# Mutating a nanobody at its interface with a Patescibacteria ferredoxin

The starting design was a 124-residue nanobody, seated through its CDR2 and CDR3 loops against a ferredoxin from the Patescibacteria group. Nothing was tested at the bench: all structures and effects on binding were computed.

Target sequence: MAKSKVITGETVELKIEIDQETCIGCGTCSVIAPDSFELDKNFKSCLKSPIKDNKKTILEAAQSCAVDAIKVIDNRSGKQLWPES

Starting nanobody: QVQLVESGGGLVQAGDSLTLSCAASGRTSDLKTAGWFRQHPGKEREFVASILINYGLKYYADSVKGRFTISRDDVKNMVYLQMNSLKPEDTAVYYCAASLIYIAGGRAHRFDYWGQGTQVTVSS

Co-folded model of the target and the binder:
Amino acid sequence: MAKSKVITGETVELKIEIDQETCIGCGTCSVIAPDSFELDKNFKSCLKSPIKDNKKTILEAAQSCAVDAIKVIDNRSGKQLWPES
Amino acid sequence: QVQLVESGGGLVQAGDSLTLSCAASGRTSDLKTAGWFRQHPGKEREFVASILINYGLKYYADSVKGRFTISRDDVKNMVYLQMNSLKPEDTAVYYCAASLIYIAGGRAHRFDYWGQGTQVTVSS
Repeated sequence: MAKSKVITGETVELKIEIDQETCIGCGTCSVIAPDSFELDKNFKSCLKSPIKDNKKTILEAAQSCAVDAIKVIDNRSGKQLWPES
Repeated sequence: QVQLVESGGGLVQAGDSLTLSCAASGRTSDLKTAGWFRQHPGKEREFVASILINYGLKYYADSVKGRFTISRDDVKNMVYLQMNSLKPEDTAVYYCAASLIYIAGGRAHRFDYWGQGTQVTVSS
């Protein structure tokens, strides 16, 4: 049975979830938000600790994912900012 | 509020090269991604290539890697598709497209602006 691996992290403003099973390893998120995302040894997106990019930059990085592997949730409202439902 | 106009299409033979151009006008400062799609008769538009504006990262469909090159002239707001080693399978209407978000690769629904298309026909 394959394990689904979801990486989670938070800033004051955001909750961020990465579905590593869906991630294809393109690296675009880590170019757009280099202080928040990196590729792990399996070439999957993961989060740096701490996450240092601002909300706008993190959202742009998540939006750039061709397979929508990165979910961004507003911590204040609980609303999912990306992907839009 | 953004207009995209393709040019450079035509009839060529297999093995030939062709350069497509896309001129962007209007409120272009908000564009984040530019790209090319193509549509074969009776099929959905398929992704060909894209480039992230400012970052310069480039993405290609597997079927065109090594043969096609996307590039951009920031001053002129021009995007180009250099197509080398053309095959009959490349015959399609080619569309320039642009997005208000950075998007790696290309799902057509993420692109906000579209040109009218230019026909490329590759005879064997």

Numbering ran sequentially along each chain, without an antibody scheme. In CDR2, Tyr55 lay against the target's Val31 and Ile32, Leu57 against its Thr28 and Val31, and Tyr59 hydrogen-bonded to its Thr28. In CDR3, Ile101 rested on target Gln63, Tyr102 on target Ile32 and Glu60, and Ala104 on target Thr28. Tyr102 and Ala104 also formed main-chain hydrogen bonds with the backbone of target Ser64. The binder's Arg107 and Arg110 each made a salt bridge to target Asp68; the former also hydrogen-bonded to the backbone of target Cys65 and Ala66, and the latter leaned on target Trp82.

Each design was made by mutating the running best, initially this nanobody, and was compared with it.

## 1. Positions 59 and 102

For valine in place of Tyr59 and leucine in place of Tyr102, the model returned greatly impaired binding. No reliable pose emerged, so new contacts could not be read. Valine could not supply Tyr59's hydrogen bond to target Thr28, and leucine offered less surface to target Ile32 and Glu60; either might have mattered.

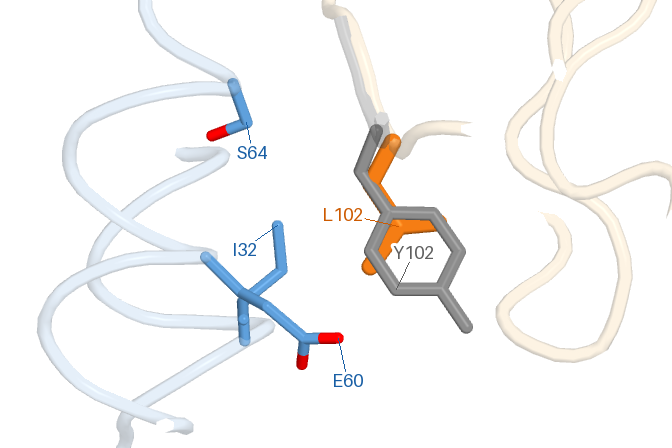
Leucine in place of Tyr102 near target Ile32, Glu60 and Ser64, with the old side chain gray, the new one orange and target residues blue. Throughout, dashed lines are the polar contacts of just the one model drawn; the text counts only contacts that most of the models share.

## 2. Positions 57 and 102

Given phenylalanine in place of Leu57 and lysine in place of Tyr102, the nanobody was predicted to bind far less readily. Phe57 kept target Val31 but lost Thr28. Lys102 still met target Ile32 and formed a salt bridge with Glu60, but the backbone bond to Ser64 disappeared. The new charge pair apparently could not offset these losses.

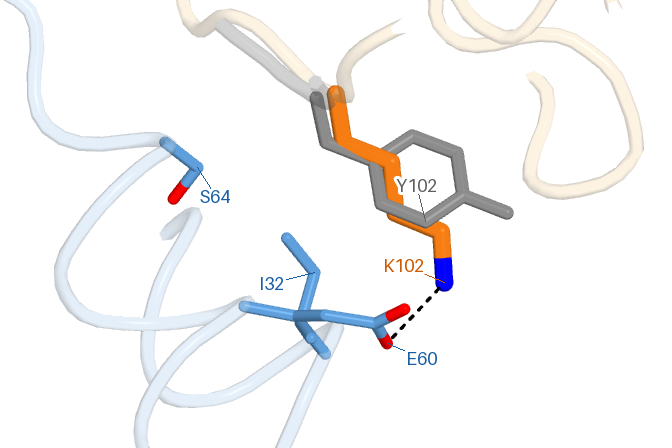
Lysine in place of Tyr102, with target Ile32, Glu60 and Ser64.

## 3. Positions 52 and 59

For aspartate in place of Leu52 and arginine in place of Tyr59, computed binding was much lower. The model could not place the binder with confidence. Leu52 had only grazed target Thr28 and Ile32, but a charge there may have been costly to shield from water, and flexible arginine may have been a poor substitute for tyrosine's hydrogen bond to Thr28.

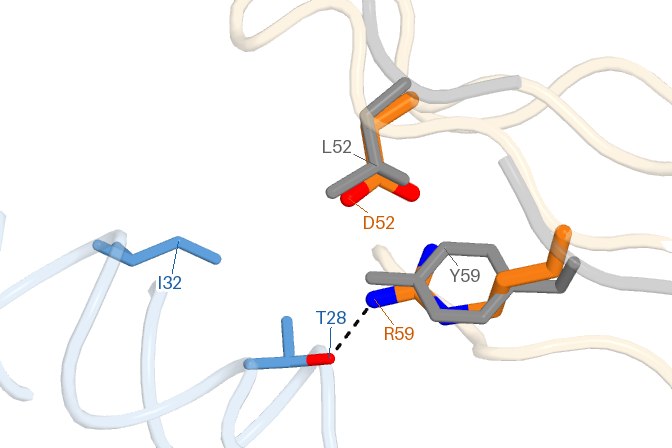
Arginine in place of Tyr59 and aspartate in place of Leu52, with target Thr28 and Ile32.

## 4. Positions 55 and 57

Against the running best, glycine in place of Tyr55 and asparagine in place of Leu57 sharply lowered predicted affinity. The original pair had covered target Thr28, Val31 and Ile32. No dependable pose remained, plausibly because removing one side chain and making the other polar stripped this largely nonpolar patch of its partners.

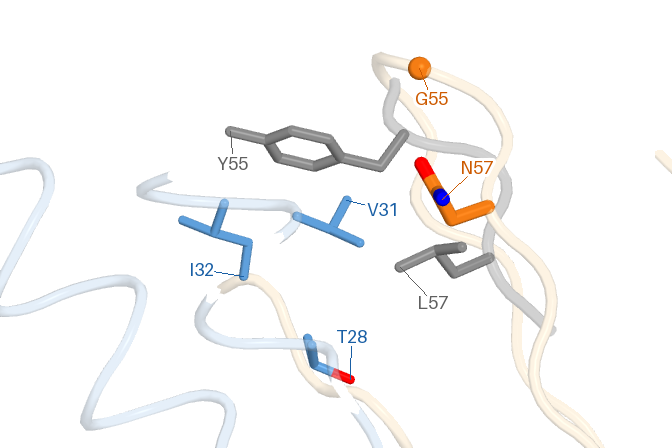
Glycine in place of Tyr55 and asparagine in place of Leu57, with target Thr28, Val31 and Ile32.

## 5. Positions 102 and 110

With valine in place of Tyr102 and tyrosine in place of Arg110, the target was expected to be bound far worse than by the running best. The binding mode was unresolved. Valine lacked the ring that had spanned target Ile32 and Glu60, while neutral tyrosine could not reproduce the salt bridge to target Asp68.

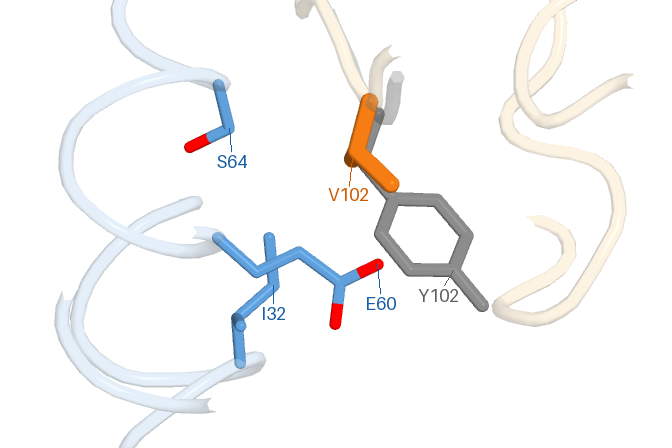
Valine in place of Tyr102, with target Ile32, Glu60 and Ser64.

## 6. Positions 52 and 110

The model suggested that aspartate in place of Leu52 and lysine in place of Arg110 severely hindered recognition. It found no trustworthy pose. Lysine preserved the charge but lacked arginine's flat guanidinium group, which suits both a carboxylate and a ring, here target Asp68 and Trp82. However, Asp52 had also appeared in design 3 and could have been responsible by itself.

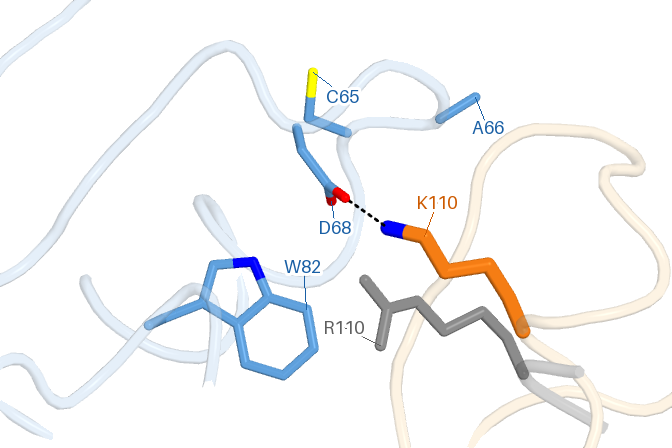
Lysine in place of Arg110, with target Cys65, Ala66, Asp68 and Trp82.

## 7. Positions 102 and 107

Modelling valine in place of Tyr102 and lysine in place of Arg107 gave heavily impaired binding. Val102 touched target Glu60 and Ser64 and kept the backbone bond, but no longer reached Ile32. Lys107 retained the salt bridge to target Asp68 without the bonds to the Cys65 and Ala66 backbone. The binder's Tyr55 also gave up target Val31 and hydrogen-bonded to Glu60. Preserving charge evidently did not suffice when nonpolar contacts were thinning too.

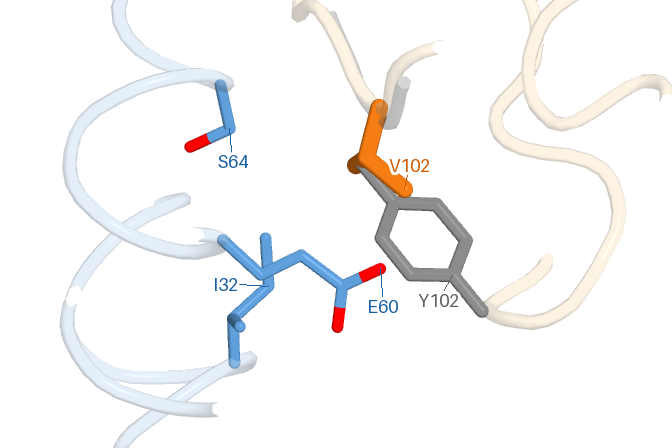
Valine in place of Tyr102, beside target Ile32, Glu60 and Ser64.

## 8. Positions 52 and 102

Carrying lysine in place of Leu52 and tryptophan in place of Tyr102, the nanobody bound much less readily in the prediction. Its placement was too uncertain to interpret. Both original residues had bordered target Ile32, where a new charge or a bulkier ring might have fitted poorly.

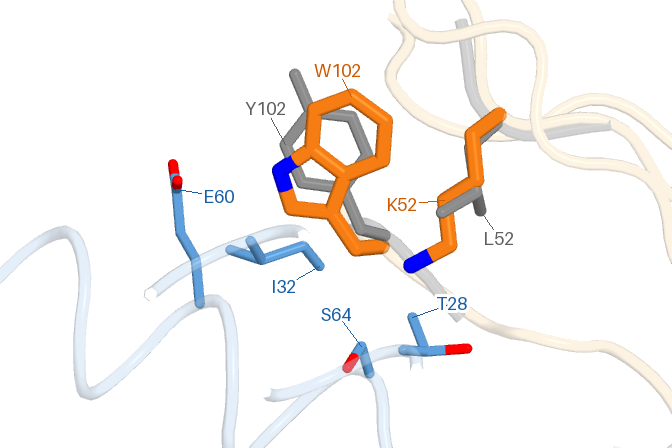
Lysine in place of Leu52 and tryptophan in place of Tyr102, laid onto the earlier design's pose, with target Thr28, Ile32, Glu60 and Ser64.

## 9. Positions 102 and 107

For tryptophan in place of Tyr102 and serine in place of Arg107, predicted binding was lower. Trp102 still covered target Ile32 and Glu60 but lost the backbone bond to Ser64. Short, neutral Ser107 made no lasting contact, forfeiting arginine's salt bridge and hydrogen bonds. A new bond from the binder's Arg110 to the target's Gln63 backbone seemingly did not compensate.

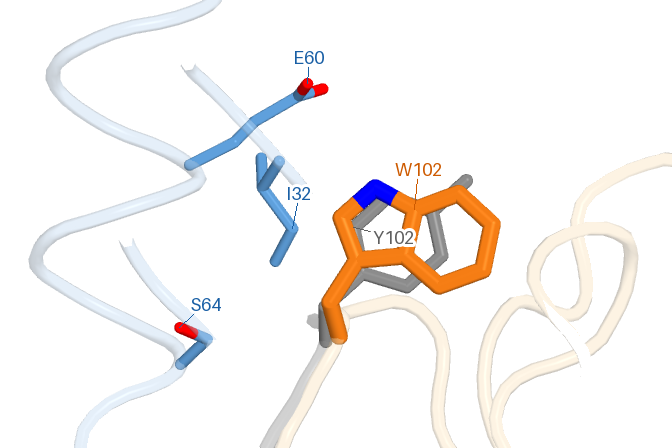
Tryptophan in place of Tyr102, with target Ile32, Glu60 and Ser64.

## 10. Positions 52 and 103

Relative to the running best, threonine in place of Leu52 and glutamine in place of Ile103 reduced computed affinity. Thr52 lost leucine's faint contact with target Thr28 and Ile32. Where isoleucine had skimmed target residues Gln63 to Ala66, Gln103 hydrogen-bonded to the Gln63 backbone. These small changes did not clearly explain the decline.

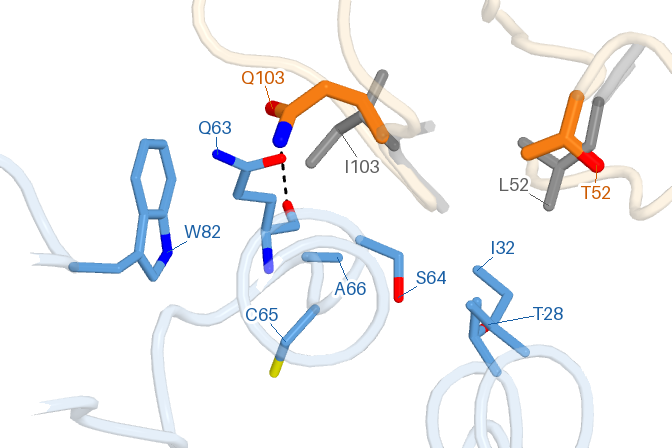
Glutamine in place of Ile103 and threonine in place of Leu52, with target Thr28, Ile32, Gln63 to Ala66 and Trp82.

## 11. Positions 102 and 107

With glutamine in place of Tyr102 and leucine in place of Arg107, the target was predicted to be held far more weakly. Gln102 kept target Ile32 but lost Glu60 and the Ser64 backbone bond. Leu107 rested on target Ala66, with no polar group for Asp68 or the nearby backbone. The binder's Arg110 again gained a bond to the target's Gln63 backbone, apparently too little to replace the lost polar contacts.

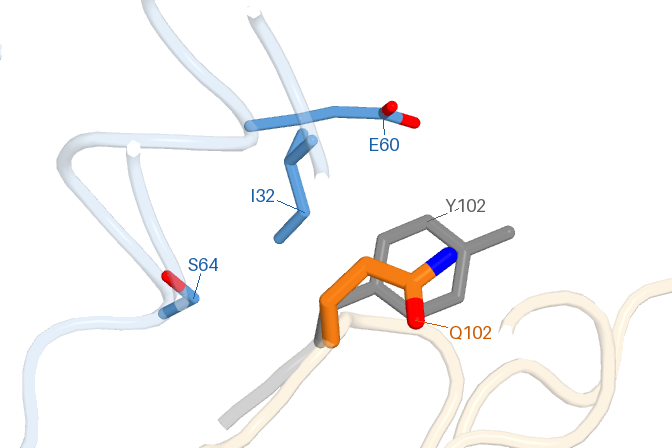
Glutamine in place of Tyr102, with target Ile32, Glu60 and Ser64.

## 12. Positions 103 and 112

The model indicated that serine in place of Ile103 and asparagine in place of Asp112 enhanced recognition, and this design became the running best. Ser103 brushed only target Gln63 and Ser64, whereas isoleucine had also skimmed Cys65 and Ala66. Neither residue at binder position 112 made steady contact. These contacts did not account for the gain, which could not be assigned to either mutation.

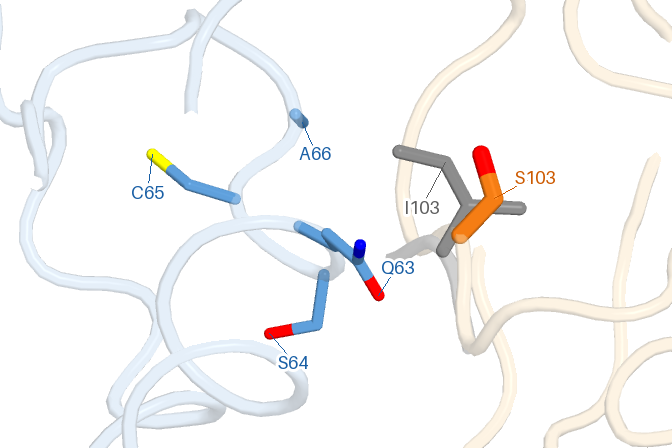
Serine in place of Ile103, with target Gln63, Ser64, Cys65 and Ala66.

## 13. Positions 109 and 110

For leucine in place of His109 and glycine in place of Arg110, the prediction was greatly impaired binding. In the running best, Arg110 had paired with target Glu84 as well as Asp68 and lain against Trp82, while His109 had merely grazed Glu84. Neither replacement engaged the target. Losing arginine was the likelier cause, although the mutations were not separated.

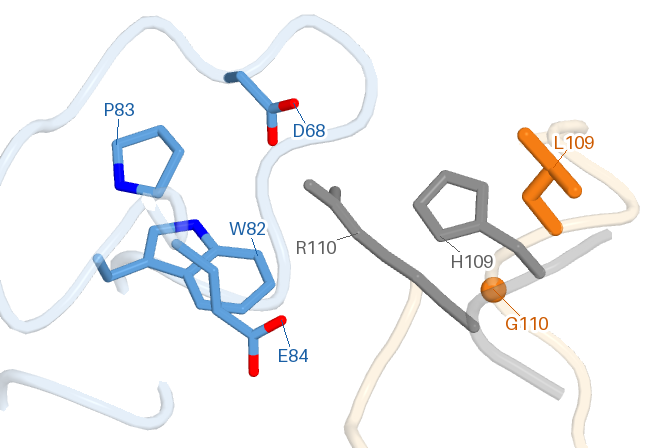
Glycine in place of Arg110 and leucine in place of His109, with target Asp68, Trp82, Pro83 and Glu84.

## 14. Positions 101 and 103

Given leucine in place of Ile101 and aspartate in place of Ser103, the nanobody was expected to bind less readily. Leu101 traded firm contact with target Gln63 for light touches on Gln63 and Trp82, and Asp103 brushed only Ser64. Elsewhere, the binder's Lys32 paired with target Glu60 and its Arg107 engaged target Cys65 and Ala66, while its Tyr59 stopped resting on target Thr28 and its Arg110 lost target Glu84. Isoleucine's branching may have fitted better, but the scattered changes obscured the cause.

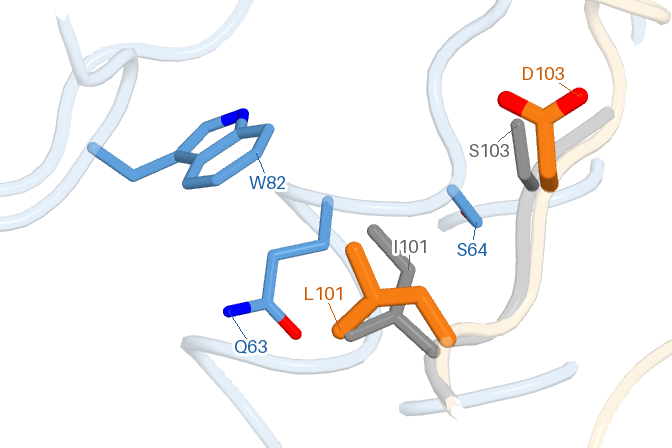
Leucine in place of Ile101 and aspartate in place of Ser103, with target Gln63, Ser64 and Trp82.

## 15. Positions 55 and 110

For tryptophan in place of Tyr55 and tyrosine in place of Arg110, modelled binding was far lower. Trp55 still covered target Val31 and Ile32. Tyr110 stayed against target Trp82, but offered only a hydrogen bond to Asp68 where arginine had made salt bridges to Asp68 and Glu84. The missing positive charge was therefore the more plausible explanation.

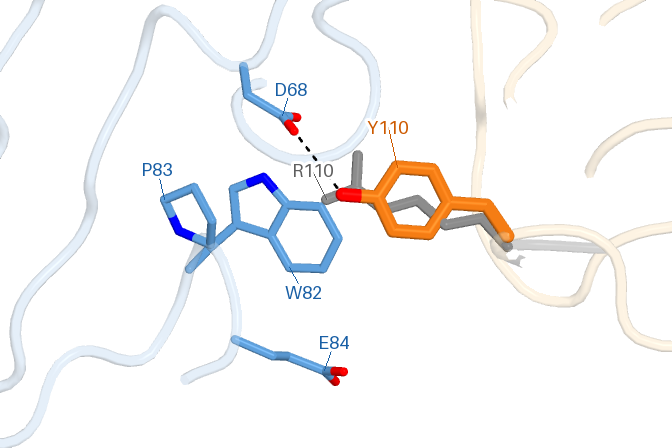
Tyrosine in place of Arg110, with target Asp68, Trp82, Pro83 and Glu84.

## 16. Positions 102 and 107

Compared with the running best, tryptophan in place of Tyr102 and tyrosine in place of Arg107 steeply lowered predicted affinity. Trp102 kept tyrosine's packing and hydrogen-bonded to target Glu60, but again lost the Ser64 backbone bond. Tyr107 lay on target Ala66 and Asp68 and bonded to the Ala66 backbone, without a salt bridge. The binder's Lys32 gained a salt bridge to target Glu60, while its Ile101 lost target Gln63 and its Arg110 lost target Glu84. The larger rings may have unsettled CDR3.

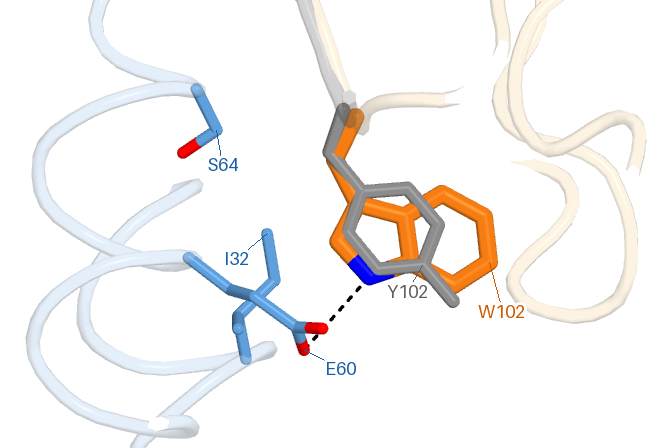
Tryptophan in place of Tyr102, beside target Ile32, Glu60 and Ser64.

## 17. Positions 103 and 109

With leucine in place of Ser103 and aspartate in place of His109, the target was predicted to be bound better than by the running best, and both mutations were kept. Leu103, like serine, only brushed target Gln63 and Ser64. Asp109 made no steady contact, and the salt bridge between the binder's Arg110 and target Glu84 disappeared. The contacts left the gain unexplained, but suggested that this bridge was dispensable.

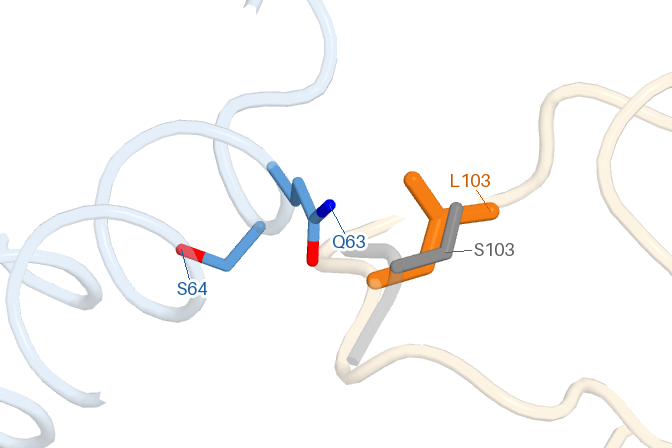
Leucine in place of Ser103, with target Gln63 and Ser64.

## The best design and what the target wants

Design 17 was the best overall, with a confidently modelled interface and better predicted binding than the start. It carried leucine in place of Ile103, aspartate in place of His109 and asparagine in place of Asp112.

Final nanobody: QVQLVESGGGLVQAGDSLTLSCAASGRTSDLKTAGWFRQHPGKEREFVASILINYGLKYYADSVKGRFTISRDDVKNMVYLQMNSLKPEDTAVYYCAASLIYLAGGRADRFNYWGQGTQVTVSS

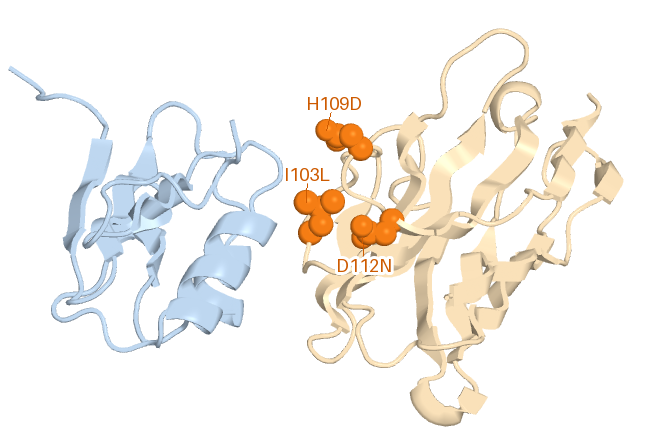
The final complex, with the target pale blue, the binder pale orange and side chains differing from the start as orange spheres.

Because mutations came in pairs, preferences at single positions remained inferences. The predictions favored large, uncharged side chains against the target's helical Thr28, Val31 and Ile32: the binder's Tyr55 and Leu57 for packing, and Tyr59 for a hydrogen bond. They favored binder Ile101 against target Gln63, and Tyr102 spanning target Ile32 and Glu60 while it and Ala104 bonded to the Ser64 backbone. At the target's loop residues Asp68 and Trp82, they favored arginine at binder positions 107 and 110, both pairing with the aspartate and the latter resting on the ring.

Gains came only from changes at the margins, at binder positions 103, 109 and 112. The predictions argued against replacing Tyr102 or either arginine, even conservatively, against shrinking the CDR2 side chains that covered the helix, and against charged or polar residues in place of the binder's Leu52.